Researcher: The target is D-glycero-alpha-D-manno-heptose-1,7-bisphosphate 7-phosphatase from Bartonella.

Target sequence: MNKALFLDRDGVINEDHGYTHRIEDFVFRKGIIELCKAAEDAGYLIIVITNQAGIGRGYYTEEDFHLLTKWMIKQFYENGVIITGVEYCPYHPIHGIGKYKRENFRRKPQPGMILDACKKYDIQAQASIMIGDSPNDIIAAKRAGVNNCCLLLKDKLDCNEYPKGTNVFDYNKLFLVKDYLTKLFNSNKNI

Starting minibinder: MSVLLYAMDDVENSEGISEKMLELLAKHFKKLTSAFSKQEDPEEQEAYRKFKELMEAYEKSKR

Predicted starting complex, target first:
Amino acid sequence: MNKALFLDRDGVINEDHGYTHRIEDFVFRKGIIELCKAAEDAGYLIIVITNQAGIGRGYYTEEDFHLLTKWMIKQFYENGVIITGVEYCPYHPIHGIGKYKRENFRRKPQPGMILDACKKYDIQAQASIMIGDSPNDIIAAKRAGVNNCCLLLKDKLDCNEYPKGTNVFDYNKLFLVKDYLTKLFNSNKNI
Amino acid sequence: MSVLLYAMDDVENSEGISEKMLELLAKHFKKLTSAFSKQEDPEEQEAYRKFKELMEAYEKSKR
Repeated sequence: MNKALFLDRDGVINEDHGYTHRIEDFVFRKGIIELCKAAEDAGYLIIVITNQAGIGRGYYTEEDFHLLTKWMIKQFYENGVIITGVEYCPYHPIHGIGKYKRENFRRKPQPGMILDACKKYDIQAQASIMIGDSPNDIIAAKRAGVNNCCLLLKDKLDCNEYPKGTNVFDYNKLFLVKDYLTKLFNSNKNI
Repeated sequence: MSVLLYAMDDVENSEGISEKMLELLAKHFKKLTSAFSKQEDPEEQEAYRKFKELMEAYEKSKR
């Protein structure tokens, strides 16, 4: 069975400007590609797990999302990283329009996207890692059985908003997550 | 969607898969083969078949 680094997109891969769907608005967070390369070199599959309710709200289309995603994947491999797959959820139970207005088990904090990726790519969730910038990312990962969850916090939110056992990092210091993961990878392959 | 589906779309709409991407796919071949071999979706299965063909061709072209 494989192991994965699960990543939220908005706020983890790119700066979160709300409903990012155009290439010109997509700004890579400093250090994310290097972090992914370290994980990939350590044997992790790289999997993106993203709520995309802007589609359900009618702000952009699934085609828009796929064009941006194809461009994003190209930026990763041009810089030495293969993203194995992308899971997204366009539904919203309240704000969705038409066919997109529904409860959907894939929408974080539900674990459906992560569970689907585990089935698709033969991933052991317990050996996998999640990085998110919202408690909902961590809740989804924990519900799917992911043991190592990293949360990027921007400000002093209530510390009780996220699951116990979460590794918490300053949002503006993504390099600390890479440092933590590098130590973890070194522990696992030697001694 | 797997990276294979995105890559095959590029092949259909462009001059082919980049040398950089081929190199990376080959570097991670065992891990990616393990990840893609159990796909149930027909489009993913076809993309996986094409991936295997590409890797065989790439290996033959190496010096």

Modeller: None of these binders has been made or assayed; all structures and binding effects are predictions.

Researcher: Binder A35, in the second helix, rests against target L45 and Y121. What does A35Y do?

Modeller: It is predicted to weaken binding. The tyrosine keeps target Y121, reaches N2 and hydrogen bonds to D122, but leaves L45. Contacts also shift along the helix, suggesting that so long a side chain fits only by displacing its neighbors.

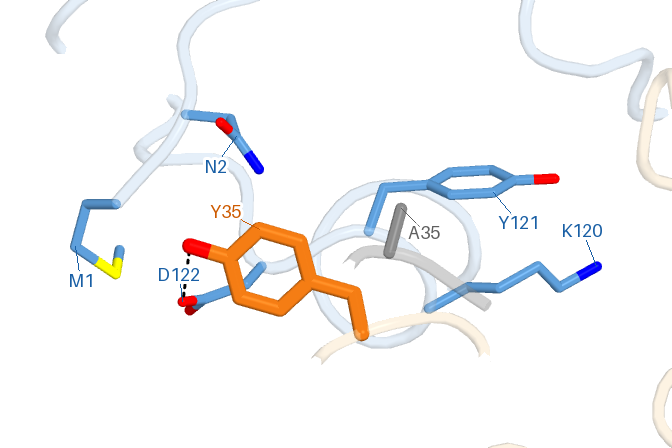
A35Y near target N2, Y121 and D122, with the old binder overlaid on the new pose, the old side chain gray, the new one orange and target residues blue. Each close-up shows one of several predicted models, with close polar atoms joined by dashes; the discussion ignores those that don't recur across predictions.

Researcher: Next door, binder F36 lies against target T84 and Y121. What about F36M?

Modeller: Predicted affinity is essentially unchanged, so the starting design remains the current lead. Methionine loses target T84 but keeps Y121, and may supply enough nonpolar surface to stand in for the ring.

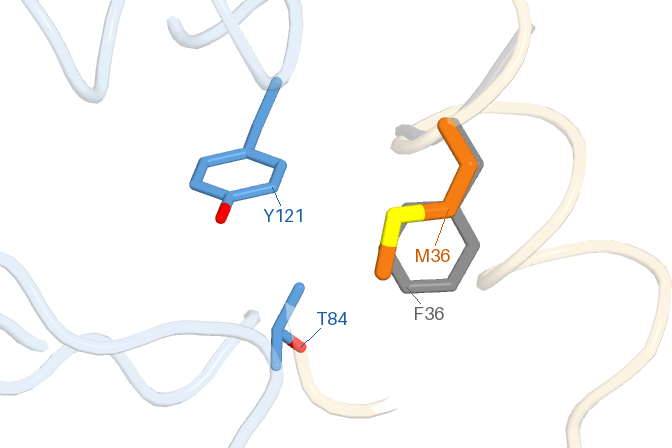
F36M with target T84 and Y121.

Researcher: Binder L32, on the same helix, touches target I82. How does L32M fare?

Modeller: It is computed to be unfavorable. Methionine trades target I82 for L45 and Y121. Both side chains are hydrophobic, so leucine's branched shape probably matters.

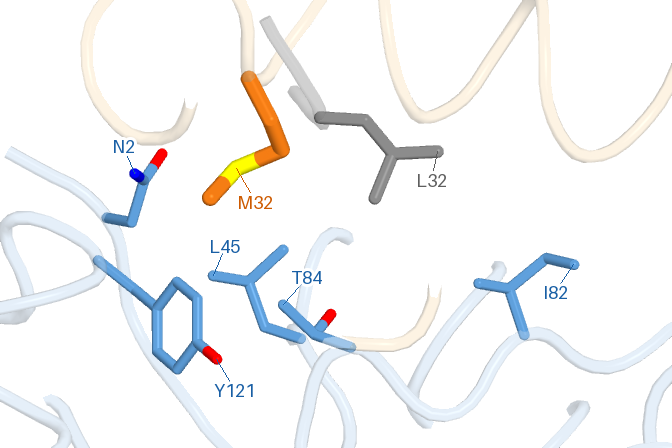
L32M among target L45, I82 and Y121.

Researcher: Returning to the alanine beside target L45 and Y121, what happens with A35I?

Modeller: It is predicted to be tolerated, with no gain to carry forward. Isoleucine keeps the same partners, so there seems to be room for a compact, branched side chain.

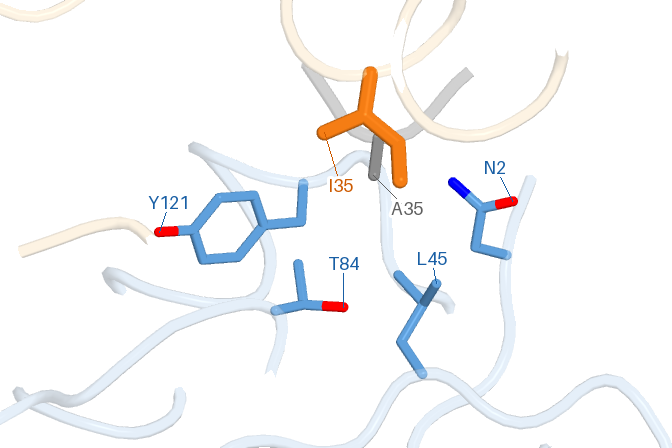
A35I beside target L45 and Y121.

Researcher: Binder S34, also in the second helix, hydrogen bonds to target N2. And S34K?

Modeller: Computed binding stays about level. Lysine gives up that bond and lies against target M1 and N2, perhaps an even exchange. Serine stays.

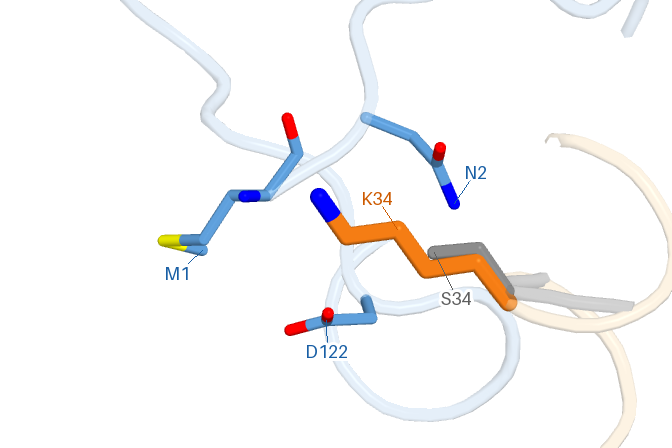
S34K with target M1, N2 and D122.

Researcher: In the loop after that helix, binder Q39 only grazes target K120 and Y121. What does Q39R do?

Modeller: Predicted affinity falls. Arginine finds no lasting partner. Its positive charge may be unwelcome near target K120, though the contacts do not establish a cause.

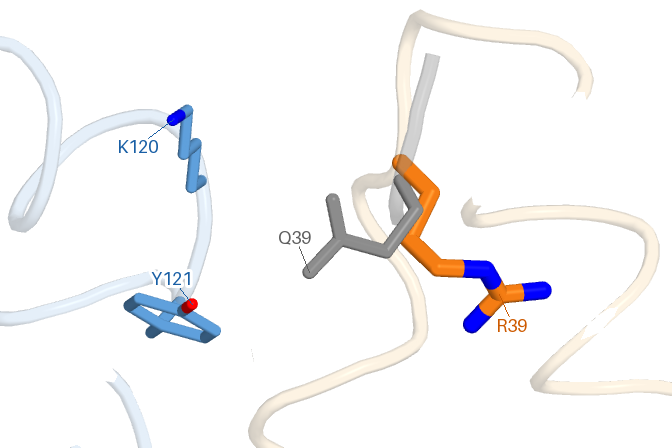
Q39R near target K120 and Y121.

Researcher: Binder L25, in the second helix, has only a faint contact with target I82. What about L25E?

Modeller: It is predicted to be severely damaging. Glutamate meets target Y77 and hydrogen bonds to it, but distant salt bridges to target D122 and K119 disappear. The likely cost is putting a charge against a nonpolar patch, where a hydrogen bond cannot repay the loss of surrounding water.

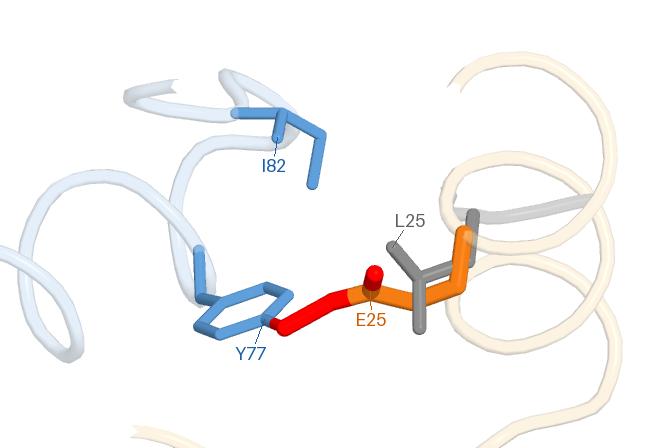
L25E with target Y77 and I82.

Researcher: At the binder's N-terminus, M1 forms a main-chain hydrogen bond with the backbone of target V86. How does M1Y compare?

Modeller: It is computed to be unfavorable. The backbone bond survives and the ring reaches target H66, but binder K31 loses target G43 and binder L32 loses target I82. Accommodating the ring may unsettle the second helix.

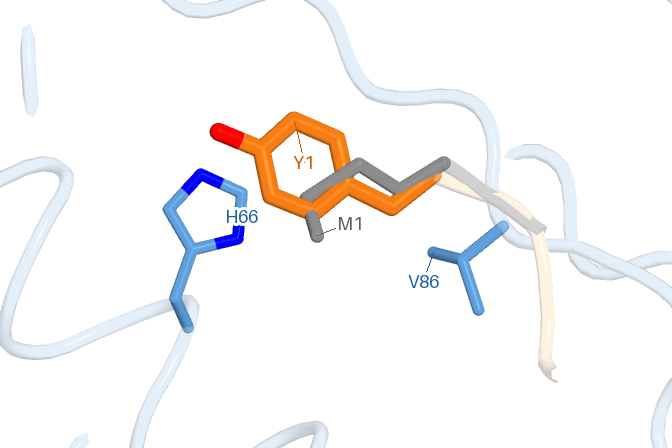
M1Y with target H66 and V86.

Researcher: What if the leucine against target I82 becomes polar, as in L32Q?

Modeller: Predicted affinity falls sharply. Glutamine sits against target L45 instead of I82. Like methionine it lacks leucine's shape, and it also brings an amide into hydrophobic surroundings, which plausibly explains the larger penalty.

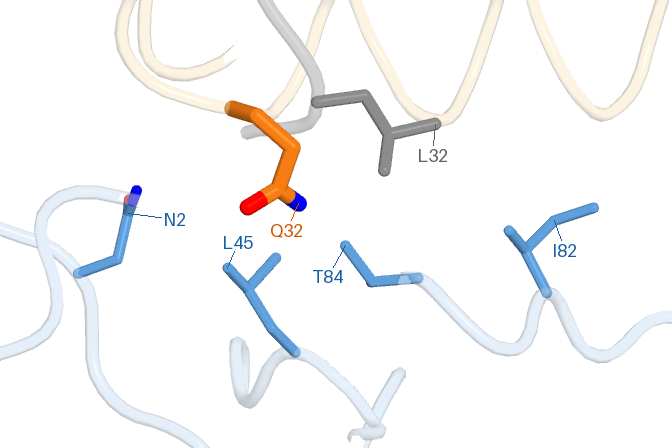
L32Q among target L45, I82 and T84.

Researcher: And L32A, which shortens that same neighbor of target I82?

Modeller: This is predicted to weaken binding, though less than glutamine. Alanine loses target I82 and merely brushes N2 and L45. Together, these variants suggest that the position needs leucine's size and shape as well as its nonpolar character.

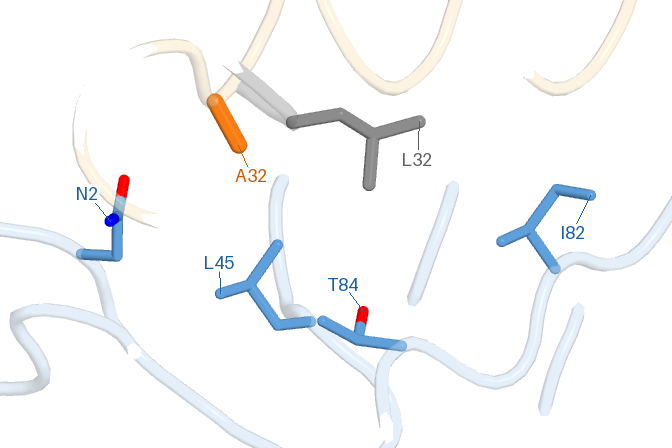
L32A with target N2, L45 and I82.

Researcher: Binder E40, in a loop, forms a salt bridge with target K119. What does E40D change?

Modeller: Very little in predicted affinity. The shorter aspartate hardly reaches target K119, so that bridge probably contributes little, as is common for exposed ion pairs. The starting design is still the current lead.

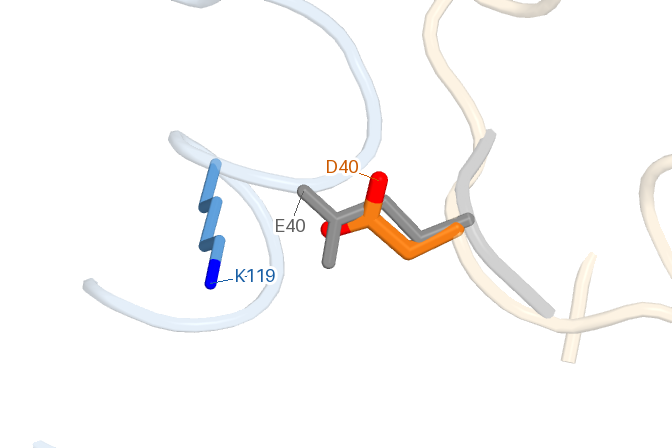
E40D near target K119.

Researcher: In the first helix, binder Y6 hydrogen bonds to target H66 and lies across H66, T69, K70 and I73. What about Y6V?

Modeller: It is predicted to strengthen binding, and this design becomes the current lead. Valine contacts target K70, I73 and K74, while binder M1 settles against target H66, T69 and K70. The smaller residue apparently keeps the hydrophobic contact and frees room for the methionine, outweighing the lost hydrogen bond.

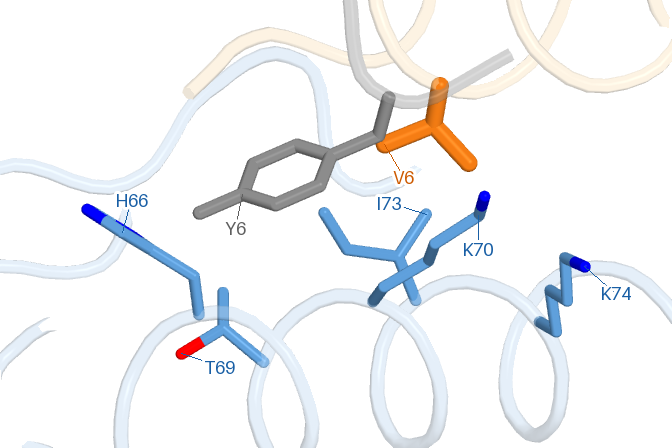
Y6V with target H66, T69, K70, I73 and K74.

Researcher: With Y6V in place, binder S2, just before the first helix, skims target T84, G85 and Y121. How does S2N fare?

Modeller: It is predicted to be neutral and is not kept. Asparagine touches the same residues just as lightly, which suggests that neither side chain does much at the interface.

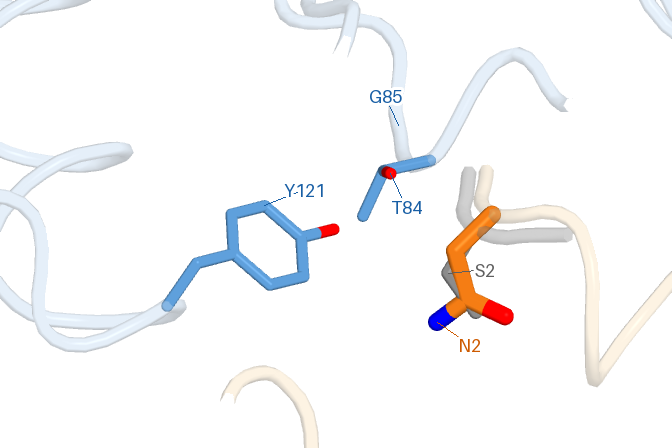
S2N near target T84, G85 and Y121.

Researcher: In the current lead, binder S34 hydrogen bonds to target N2 through both backbone and side chain. What does S34A do?

Modeller: Predicted affinity holds steady, and serine stays. Alanine retains only the backbone bond. As the lysine variant also suggests, the hydroxyl appears dispensable.

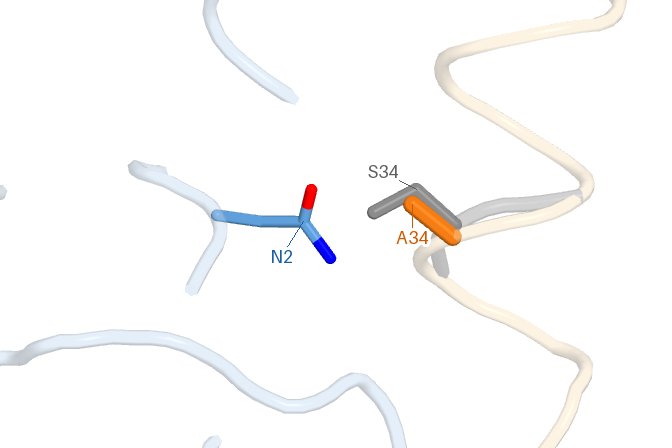
S34A beside target N2.

Researcher: Binder A35 still sits against target L45 and Y121. What about A35M?

Modeller: It is computed to be unfavorable. Methionine keeps those partners and adds target T84, but binder L32 loses target I82, and binder S34 and K38 also give up contacts. As with tyrosine, a long side chain seems to disturb its neighbors more than compact isoleucine does.

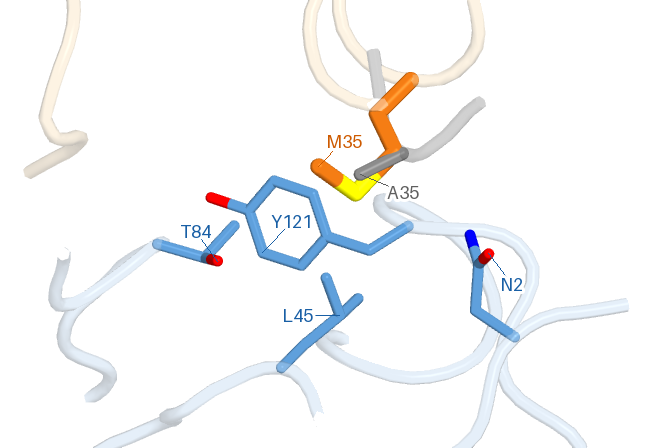
A35M among target L45, T84 and Y121.

Researcher: Early in the second helix, binder K20 leans on target E78 and hydrogen bonds to its backbone. And K20G?

Modeller: It is predicted to be tolerated, without displacing the current lead. Glycine makes no persistent contact, so the lysine's interactions probably add little overall.

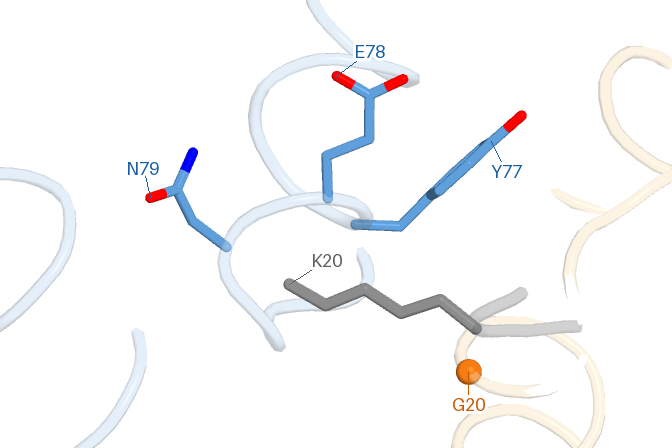
K20G near target Y77, E78 and N79.

Researcher: Its neighbor, binder M21, rests on target Y77. What happens with M21A?

Modeller: Predicted affinity rises, making Y6V/M21A the current lead. Alanine touches target Y77 and E78. In the first helix, binder V3 gains target I73 and Y77, and binder D9 settles against target K70, although binder D10 loses its salt bridge there and binder L24 leaves target Y77. Removing bulk may let the helices fit more closely around that tyrosine.

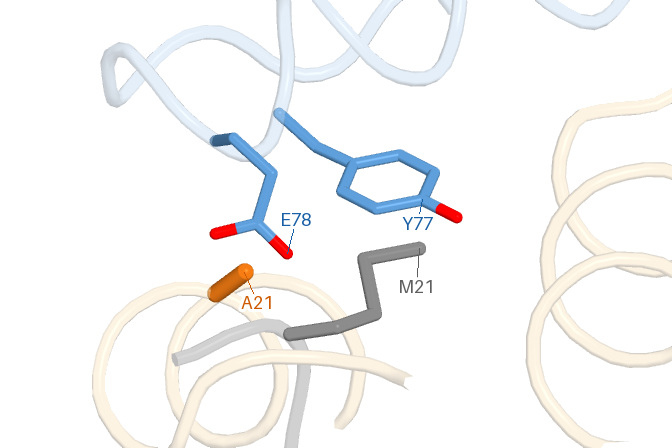
M21A with target Y77 and E78.

Researcher: Binder E15, in the loop between those helices, has no stable contact with the target. What does E15I do?

Modeller: It is predicted to weaken binding and is not kept. Isoleucine only brushes target K74, and the backbone of binder G16 loses its hydrogen bond to that lysine. The β-branched residue may distort the loop while burying little surface.

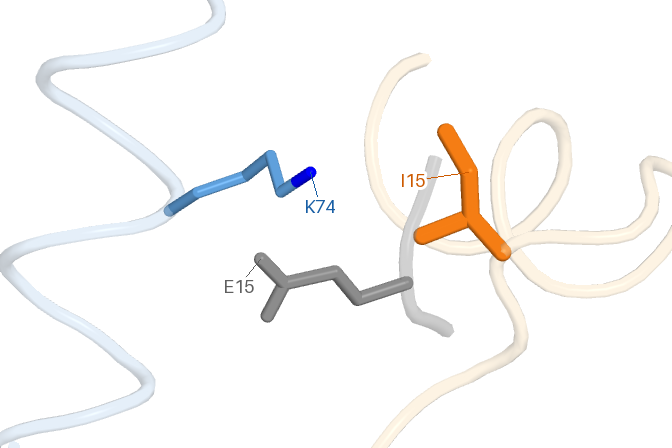
E15I near target K74.

Researcher: Which design is best overall?

Modeller: Y6V/M21A, which is predicted to bind much more strongly than the starting design and has a confidently modelled interface.

Its sequence: MSVLLVAMDDVENSEGISEKALELLAKHFKKLTSAFSKQEDPEEQEAYRKFKELMEAYEKSKR

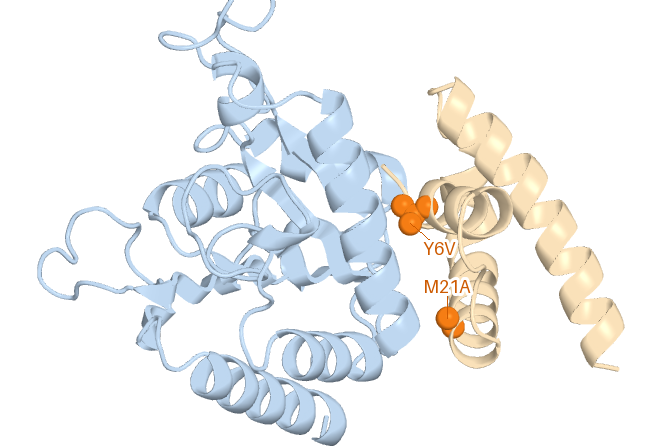
The whole final complex, with the target pale blue, the binder pale orange and the Y6V/M21A side chains as orange spheres.

Researcher: What does this target want from a binder?

Modeller: The predictions favor closely fitted nonpolar side chains over target I73, Y77, I82, L45 and Y121. Binder M1 and V3 anchor the N-terminus through backbone hydrogen bonds to target V86 and T84, and their side chains lie along the target helix that runs through H66 and Y77. Small residues at binder positions 6 and 21, valine and alanine, appear to make room for that fit.

On the binder's second helix, the predictions favor leucine at 25, against target Y77 and I82, and leucine at 32, which ends up against target L45. Position 35 suits alanine or isoleucine and position 36 phenylalanine or methionine, both facing target Y121. Polar contacts surround these: binder D9 and D10 pair with target K70 and K74, and binder G16, S18 and H28 hydrogen bond to target K74, E78 and T84 respectively, though no substitution isolates their value. Binder positions 2, 20, 34 and 40 accept the changes tried.

The predictions argue most strongly against a negative charge at binder position 25 or a polar residue at 32. They also disfavor shrinking or unbranching the leucine at 32, long side chains at 35, tyrosine at 1, arginine at 39 and isoleucine at 15. On this surface, they favor a side chain that lets its neighbors fit over one that merely adds contacts of its own.